The starting design was a 123-residue nanobody directed at a transcriptional regulatory protein from Granulibacter bethesdensis. It had no reliably predicted way of sitting on that target.

Target sequence: MHQYEPYPISIPARTSETMTMLDVTADICPMTFVRTRIALDKLPSGALLSVLTAGDEASRNVPQSAAALGHEIIAIEHPQPGQTRILIRRQ

Starting nanobody sequence: QVQLQESGGGLVQPGGSLRLSCAASGDFFGVYPMGWYRQAPGHQRELVAVKRGISSTRYTESVKGRFTISRDNARKMVYLQMNSLKPEDTAVYYCNAESPYIGSPPGDKDDYWGQGTQVTVSS

Predicted structure:
Amino acid sequence: MHQYEPYPISIPARTSETMTMLDVTADICPMTFVRTRIALDKLPSGALLSVLTAGDEASRNVPQSAAALGHEIIAIEHPQPGQTRILIRRQ
Amino acid sequence: QVQLQESGGGLVQPGGSLRLSCAASGDFFGVYPMGWYRQAPGHQRELVAVKRGISSTRYTESVKGRFTISRDNARKMVYLQMNSLKPEDTAVYYCNAESPYIGSPPGDKDDYWGQGTQVTVSS
């Protein structure tokens, strides 16, 4: 039986899956998503990419654009003020 | 930030079909996993179906093969096609936008819910 609460979104710290890390905090749009897409394209289907962004524009644009391409947004975190980490599953 | 409105519920005979619709408004619709839940009187609300990406779809066991969730991001719509309906499918059906945000405040609220649409399967 399923539940409406416990989805795997909340357990990335416990995952045994290989995770690729990408830091685009020094980039400006559109390069932030360009680099994210390149990283996603290099991954096999089902693999995880963690993207660290800085600033409001990238924190909105990266997850929106990845979702528009069909990738799954697993989780979005704010590890520090002004930074956003987006966990993406390559579709 | 996201508002959800269900429609398409009604009274149907066993074996019949209904298509539920959920119209969403607000920004960032495509980022949210979208799903349908249902609640019968005296029971807990239960997941029916959720769609998290193009290929990431999950159904509760009792509806597999009978129900299909789909979404149209351009129109900000989510659908639930319900075939081969049974009396035990009678419930209020709710559209849900699941928040992908983890931890405190900047993620805003947990989930967004519609007001529900009644589905009654009765001879």

All structures and outcomes described here were computed from models of the interface, and none was measured. Residues are numbered sequentially along each chain, without an antibody numbering scheme. Each mutant was made from, and compared with, the best design up to that point, called the working design.

## Mutant 1: S55N

S55N, in the nanobody's CDR2, was predicted to impair binding. Neither the serine nor the larger asparagine gave a dependable model of the complex, so no contact could account for the difference. The starting sequence remained the working design.

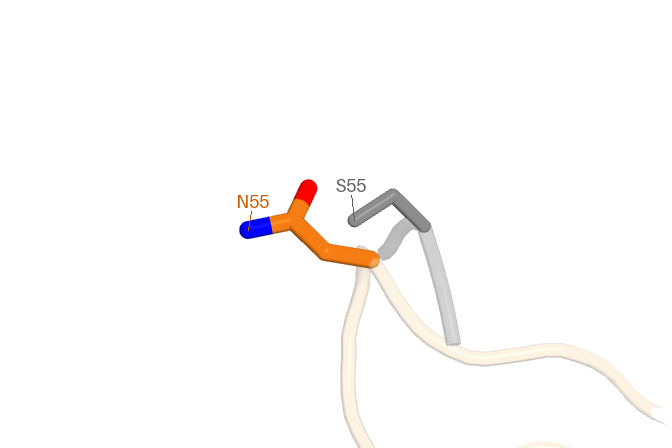
S55N, with the old binder laid onto the new pose, the old side chain gray and the new one orange; target residues, blue in the close-ups, are too distant to appear here. Only one of the repeated predictions is pictured each time, with dashes for its possible hydrogen bonds; some don't hold up in repeat predictions, and the text doesn't count them.

## Mutant 2: F28M

The CDR1 mutation F28M was expected to enhance affinity greatly. The nanobody now took up a defined position, with M28 lying against R60 and Q64 on a target helix. Methionine is unbranched and flexible, and it may have fitted along these long polar side chains where a rigid phenyl ring could not. This mutant became the working design.

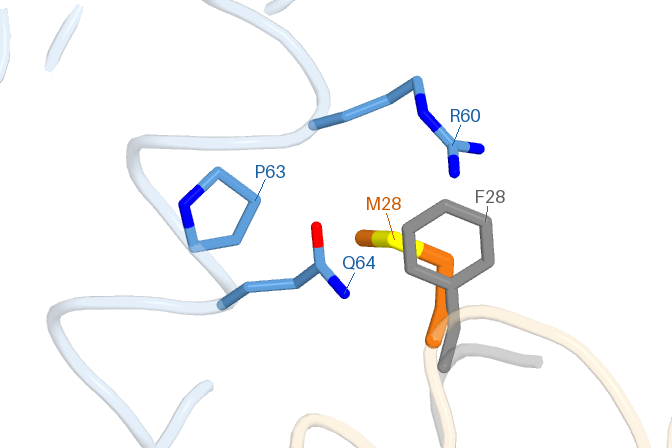
F28M beside target residues R60, P63 and Q64.

## Mutant 3: P100H

Changing CDR3 with P100H was predicted to impair binding severely. P100 had rested against I76 in a target strand and shared a main-chain hydrogen bond with it, whereas the histidine mutant could not be placed with confidence. Proline restricts the backbone and may have held the loop in shape to meet that strand. It was retained.

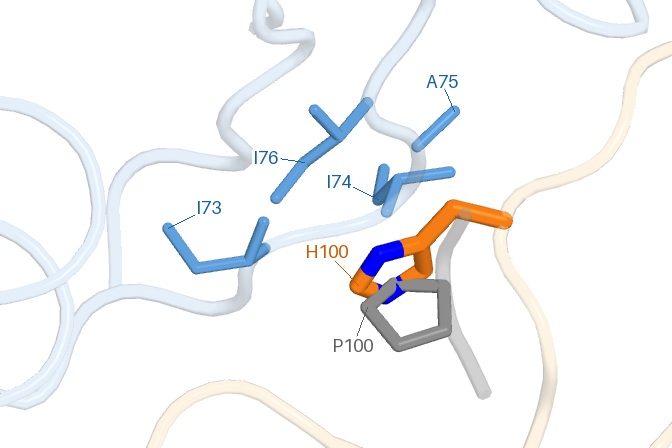
P100H with the target strand from I73 to I76.

## Mutant 4: G53S/I54Y/P105Y

Together, G53S/I54Y/P105Y were predicted to improve binding. In CDR2, G53 had only grazed target G70, while S53 lay against target E72, and the neighboring nanobody residue R52 gained a salt bridge to that glutamate. Y54 still touched target G70 but lacked the isoleucine's main-chain hydrogen bond to it and its contact with target Q91.

In CDR3, a glancing contact between P105 and target Y4 gave way to packing of Y105 against target H78. The gains at both loops plausibly outweighed the losses at position 54, although no single mutation could be credited. All three were carried forward.

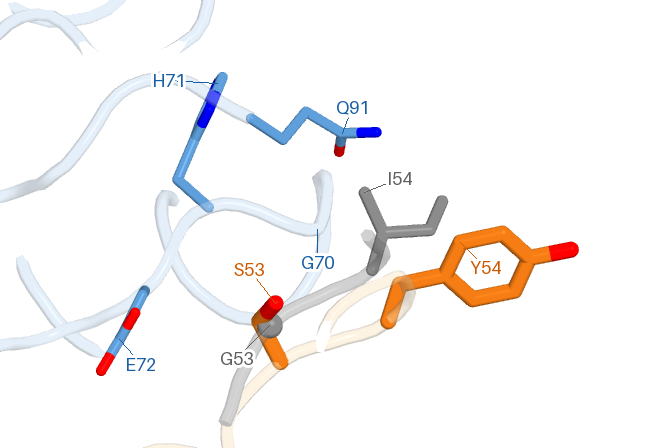
I54Y and G53S near target residues G70, H71, E72 and Q91.

## Mutant 5: Y101M/Y105F

A large loss of affinity was expected for the CDR3 pair Y101M/Y105F. Y101 had lain against target I76 and Y105 against target H78, but the mutant had no trustworthy pose. One mutation removed an aromatic ring and both removed a hydroxyl, and their effects could not be separated. Both tyrosines stayed.

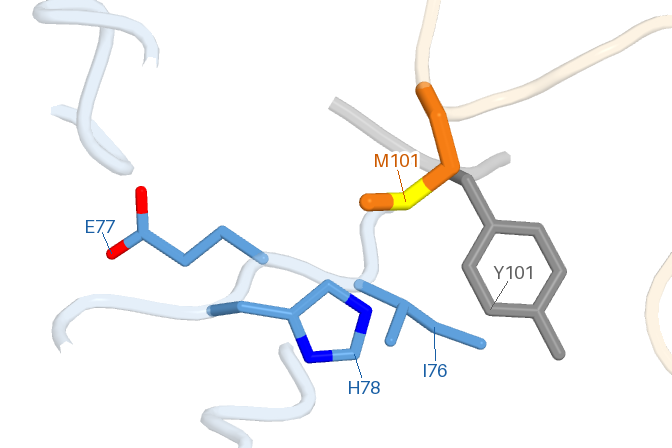
Y101M, with the mutant laid onto the earlier design's pose, near target I76, E77 and H78.

## Mutant 6: R52K/I102H

R52K/I102H, spanning CDR2 and CDR3, was predicted to impair binding strongly. K52 preserved the salt bridge to target E72 but not the arginine's packing against it. H102 kept the main-chain hydrogen bond to target I76 and the contact with A75, but lost touch with target I9. The nanobody also shifted, and its P100 no longer packed against target I76. Keeping the charge and the backbone pairing apparently did not make up for poorer packing, and neither mutation was adopted.

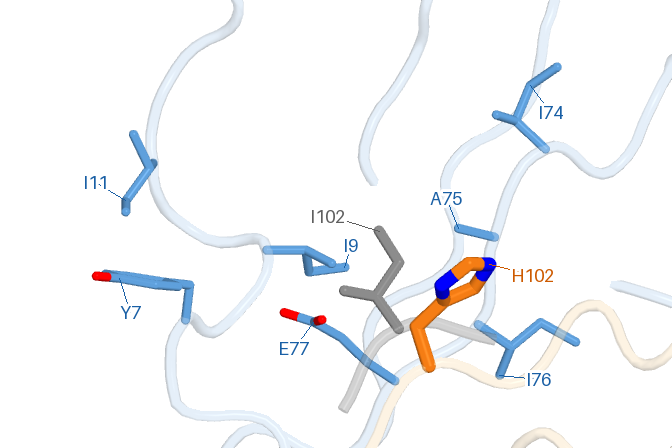
I102H among target residues including I9, A75 and I76.

## Mutant 7: Y54I/E98R

The combination Y54I/E98R was expected to enhance affinity. Position 54 returned to isoleucine and still touched target G70. In CDR3, E98 had made no consistent contact, whereas R98 lay against target E5 and Y7 and hydrogen-bonded to the backbone of E5. The pose shifted, bringing nanobody framework residues Y37 and W113 against target Y4, while nanobody R52 lost its salt bridge to target E72.

Replacing a negative charge with a positive one near a target glutamate is a reasonable explanation, though the reversion may also have contributed. Both mutations entered the working design.

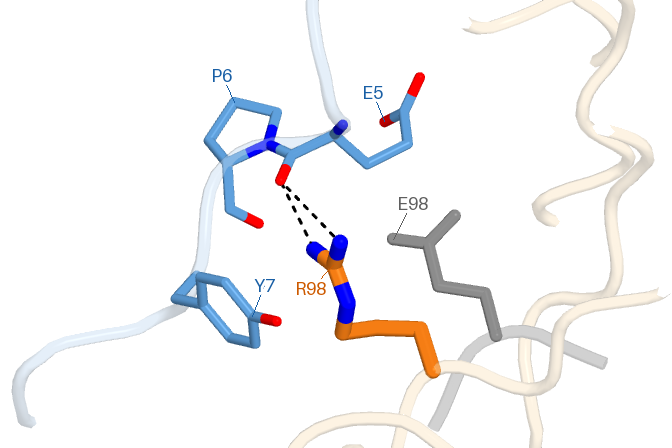
E98R alongside target residues E5, P6 and Y7.

## Mutant 8: S53A

For S53A, the prediction was a sharp reduction in affinity. Alanine touched target E72 just as serine had, and nanobody R52 even regained its salt bridge to E72, so the contacts did not explain the loss. The serine hydroxyl may have suited this polar environment or supported the shape of CDR2. S53 was kept.

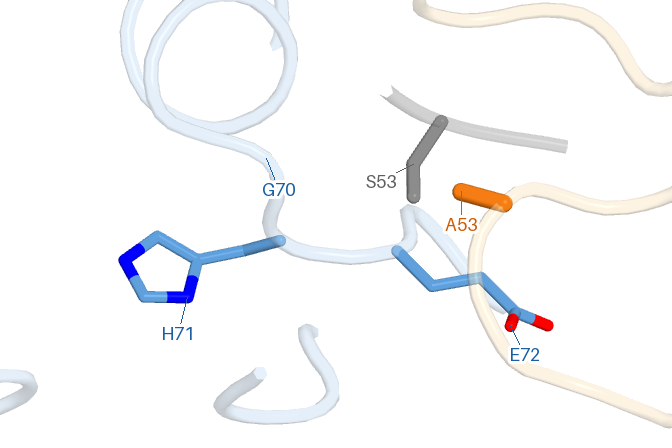
S53A next to target residues G70, H71 and E72.

## Mutant 9: R52G

R52G was predicted to impair binding heavily. In the working design, R52 formed a salt bridge with target E5 and leaned against target E72, and glycine did neither. Nanobody V31 also lost contact with target Q64, although nanobody D111 gained a hydrogen bond to target Y4. A long, positive side chain seemed well suited to a site flanked by glutamates, and the arginine remained.

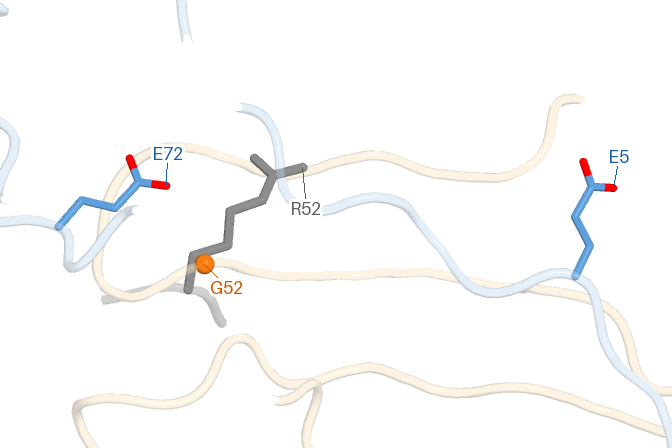
R52G with target residues E5 and E72.

## Mutant 10: P100M

Affinity was expected to fall steeply with P100M. Methionine kept the main-chain hydrogen bond and the packing with target I76 and reached further to target I73 and I74, while nanobody R52 formed a salt bridge with target E72. These added contacts gave no reason for the decline. As with histidine, the cost may have come from losing proline's compact, constrained ring. The mutation was discarded.

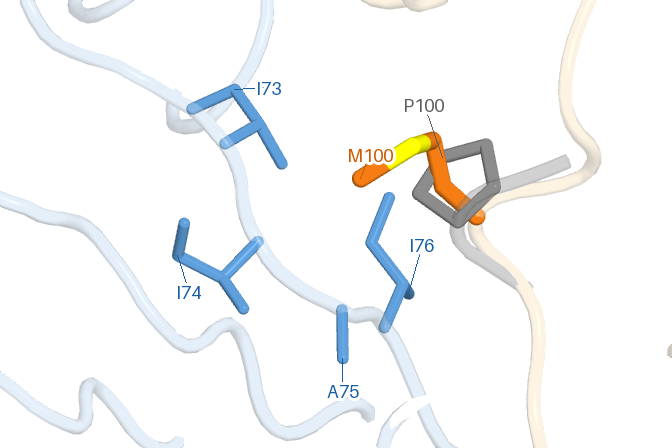
P100M against target residues I73, I74, A75 and I76.

## Mutant 11: R58S

R58S, in CDR2, was predicted to leave binding essentially unchanged. The arginine's salt bridge to target E5 disappeared and serine made no lasting contact, while nanobody R98 gained packing against target Y4. Either the new contact compensated or the salt bridge had contributed little, as is common for charge pairs exposed to water. The working design kept R58.

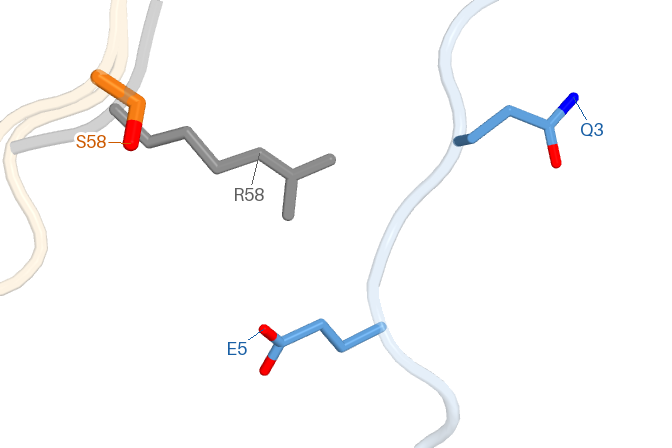
R58S near target residues Q3 and E5.

## Mutant 12: V31A/S53N/Y101V

With one mutation in each CDR, V31A/S53N/Y101V was expected to reduce affinity drastically. V31 had nestled among target P63, Q64 and I73, where helix and strand meet, while S53 had touched target E72 and Y101 target I76. The mutant no longer settled into a credible pose. Shrinking two packing side chains and enlarging the serine could each have done harm, so the loss could not be assigned. None was carried forward.

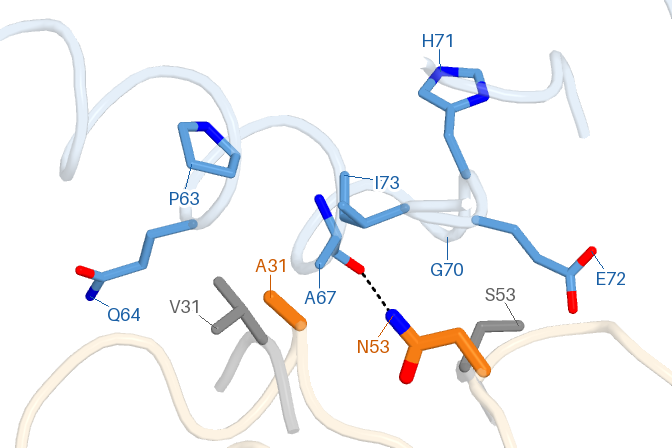
V31A and S53N with target residues including P63, Q64, E72 and I73.

## Mutant 13: R52S/D110Q

The double mutant R52S/D110Q was predicted to impair binding. S52 touched target E72 and hydrogen-bonded to it, but the arginine's salt bridge to target E5 was gone. In CDR3, Q110 gave up the contact that D110 had made with target Y7. Serine may have replaced part of the arginine's role, as glycine could not, but the second mutation clouded that comparison. The working design was unchanged.

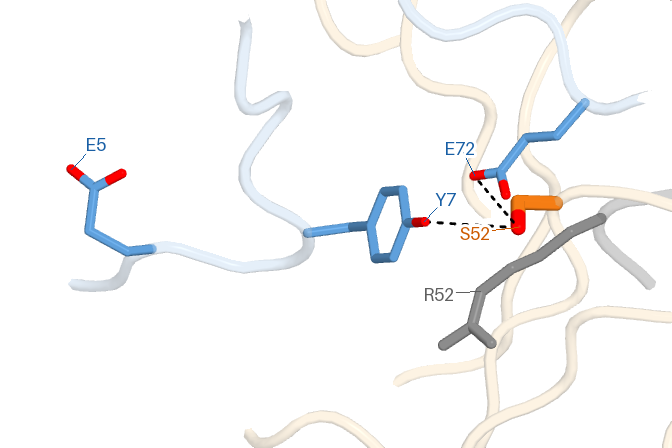
R52S with target residues E5, Y7 and E72.

## Mutant 14: P100L/I102W

Enlarging two CDR3 residues with P100L/I102W was expected to reduce affinity substantially. Both positions kept their main-chain hydrogen bonds to target I76, and L100 added contact with target I73. W102 still touched target A75, but exchanged the isoleucine's contacts with target P8, S10 and E77 for I9 and I11. Elsewhere, nanobody M28 reached target P63, and R52 formed a salt bridge with target E72.

The contacts offered no clear cause. Proline's loss could have sufficed, given the earlier mutants at position 100, so tryptophan's own effect remained uncertain. Both mutations were set aside.

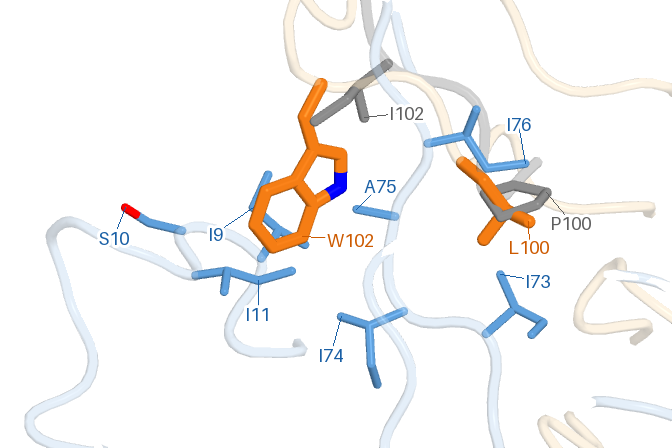
I102W and P100L with target residues I9 to I11 and I73 to I76.

## Mutant 15: Y101R

On its own, Y101R was predicted to impair binding severely. The tyrosine had covered target I76, and with arginine the complex could no longer be modelled reliably. A flexible, charged side chain was probably a poor substitute for a broad aromatic face over this hydrophobic residue. Y101 stayed in place.

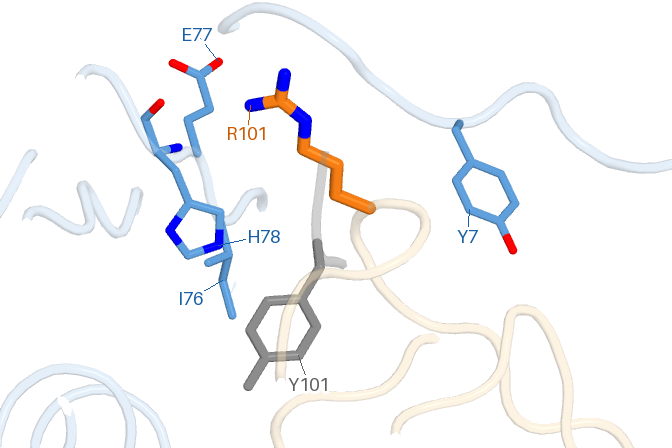
Y101R near target residues Y7, I76, E77 and H78.

## Mutant 16: D108E

The conservative CDR3 mutation D108E was predicted to improve binding. Neither aspartate nor glutamate made steady contact with the target, so the effect appeared indirect. Nanobody Y105 gained a hydrogen bond to target H78 and packing against E77, which nanobody I102 ceased to touch. In CDR1, D27 gained a backbone hydrogen bond with target Q64. The longer side chain may have let CDR3 settle differently, and the mutation joined the working design.

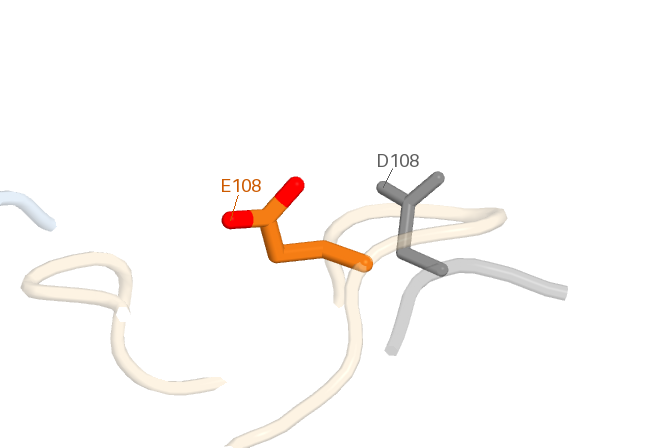
D108E, with no target residue close enough to be drawn.

## Mutant 17: M28S

M28S was expected to reduce affinity. Serine touched and hydrogen-bonded to target Q64 but lost methionine's contact with R60. Its neighbor D27 lost both a salt bridge to target R60 and the backbone hydrogen bond with Q64. Further away, nanobody V50 moved from target Y7 to E5, which also gained a backbone hydrogen bond from nanobody Y37 and a salt bridge from R52.

Those gains apparently did not offset the looser hold on the helix. With phenylalanine and serine both faring worse, position 28 seemed to need length as well as flexibility, and M28 was retained.

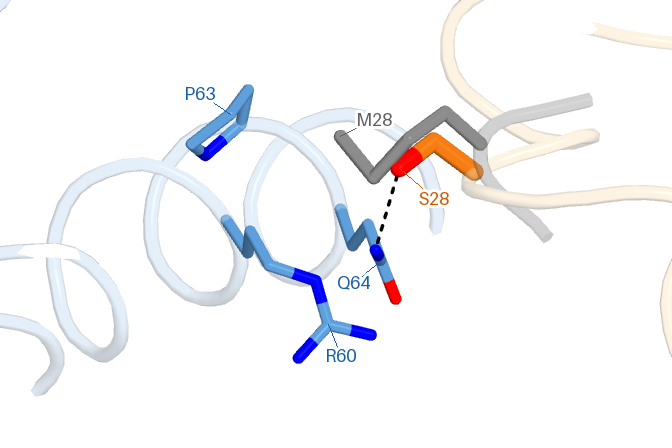
M28S beside target residues R60, P63 and Q64.

## Mutant 18: Y101H

A major impairment of binding was predicted for Y101H. Histidine still lay against target I76, and nanobody M28 gained contact with target P63. However, nanobody Y105 lost its packing against target E77 and its hydrogen bond to H78, and D27 lost its backbone hydrogen bond with target Q64. The smaller, more polar ring may have covered I76 less well and given the loop less support. The tyrosine was kept.

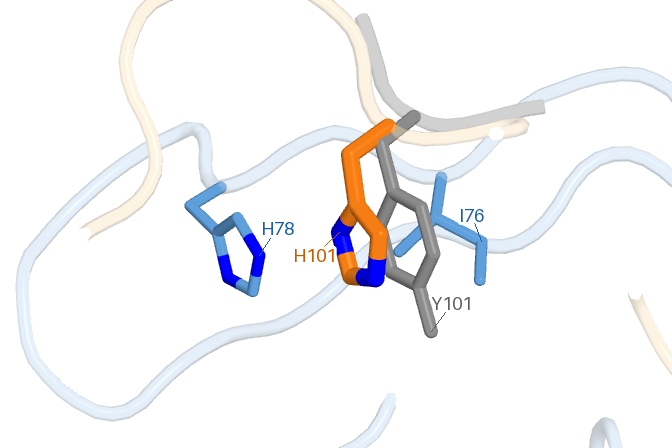
Y101H with target residues I76 and H78.

## Mutant 19: V50D

V50D, in CDR2, was expected to have little effect on affinity. Valine had touched target Y7, whereas aspartate made no persistent contact. That a charged residue could replace a hydrophobic one so readily suggested that this contact mattered little. The working design retained V50.

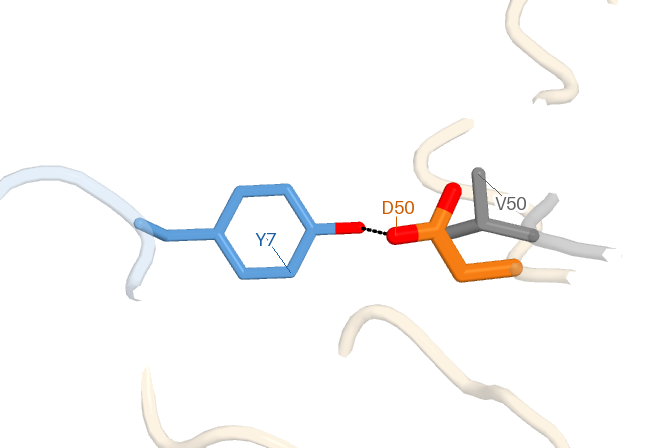
V50D near target residue Y7.

## The final design

The best design overall was mutant 16, which differed from the start by F28M/G53S/E98R/P105Y/D108E. It had a confidently modelled interface and was predicted to bind far better than the starting nanobody.

Final nanobody sequence: QVQLQESGGGLVQPGGSLRLSCAASGDMFGVYPMGWYRQAPGHQRELVAVKRSISSTRYTESVKGRFTISRDNARKMVYLQMNSLKPEDTAVYYCNARSPYIGSYPGEKDDYWGQGTQVTVSS

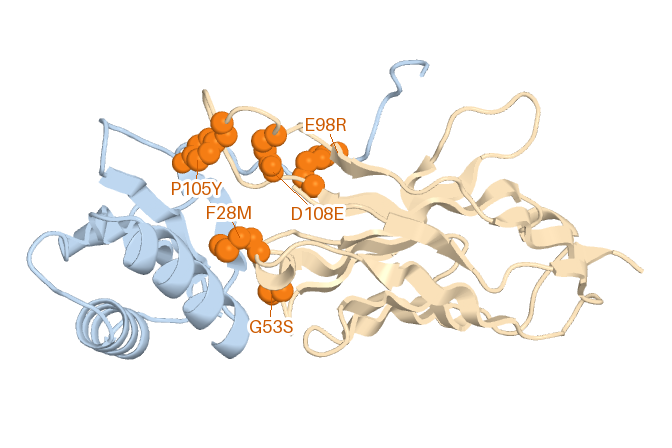
The whole final complex, with the target pale blue, the binder pale orange and the side chains that differ from the start shown as orange spheres.

## What this target wants from a binder

The predictions favored a binder that paired its CDR3 backbone with the target strand at I76. Nanobody P100 and I102 made those main-chain hydrogen bonds, Y101 covered target I76, and I102 lay against target A75. Y105 extended the interface along target I76, E77 and H78, hydrogen-bonding to H78. Proline at 100 and tyrosine at 101 had the firmest support, since every replacement tried was predicted to be very costly. Isoleucine at 102 and tyrosine at 105 were changed only alongside other mutations.

At the target helix, the models favored a long, flexible, nonpolar residue at nanobody position 28 against R60 and Q64. It was supported by the acidic D27 pairing with target R60 and by V31 lying among target P63, Q64 and I73. Around target E72, they preferred arginine at nanobody position 52 and serine at 53, with I54 resting on target G70. Nanobody D111 and W113 engaged target Y4. R98 and E108 each arrived with a predicted improvement, although neither held a steady contact in the final model, and positions 50 and 58 tolerated the mutations tried.

The changes to avoid, on these predictions, were bulkier residues at nanobody position 100, charged or smaller ones at 101, phenylalanine or serine at 28, and removal of the side chain at 52 or the hydroxyl at 53. Extra contacts alone were a poor guide, because several mutants gained packing or a salt bridge and were still expected to bind less well.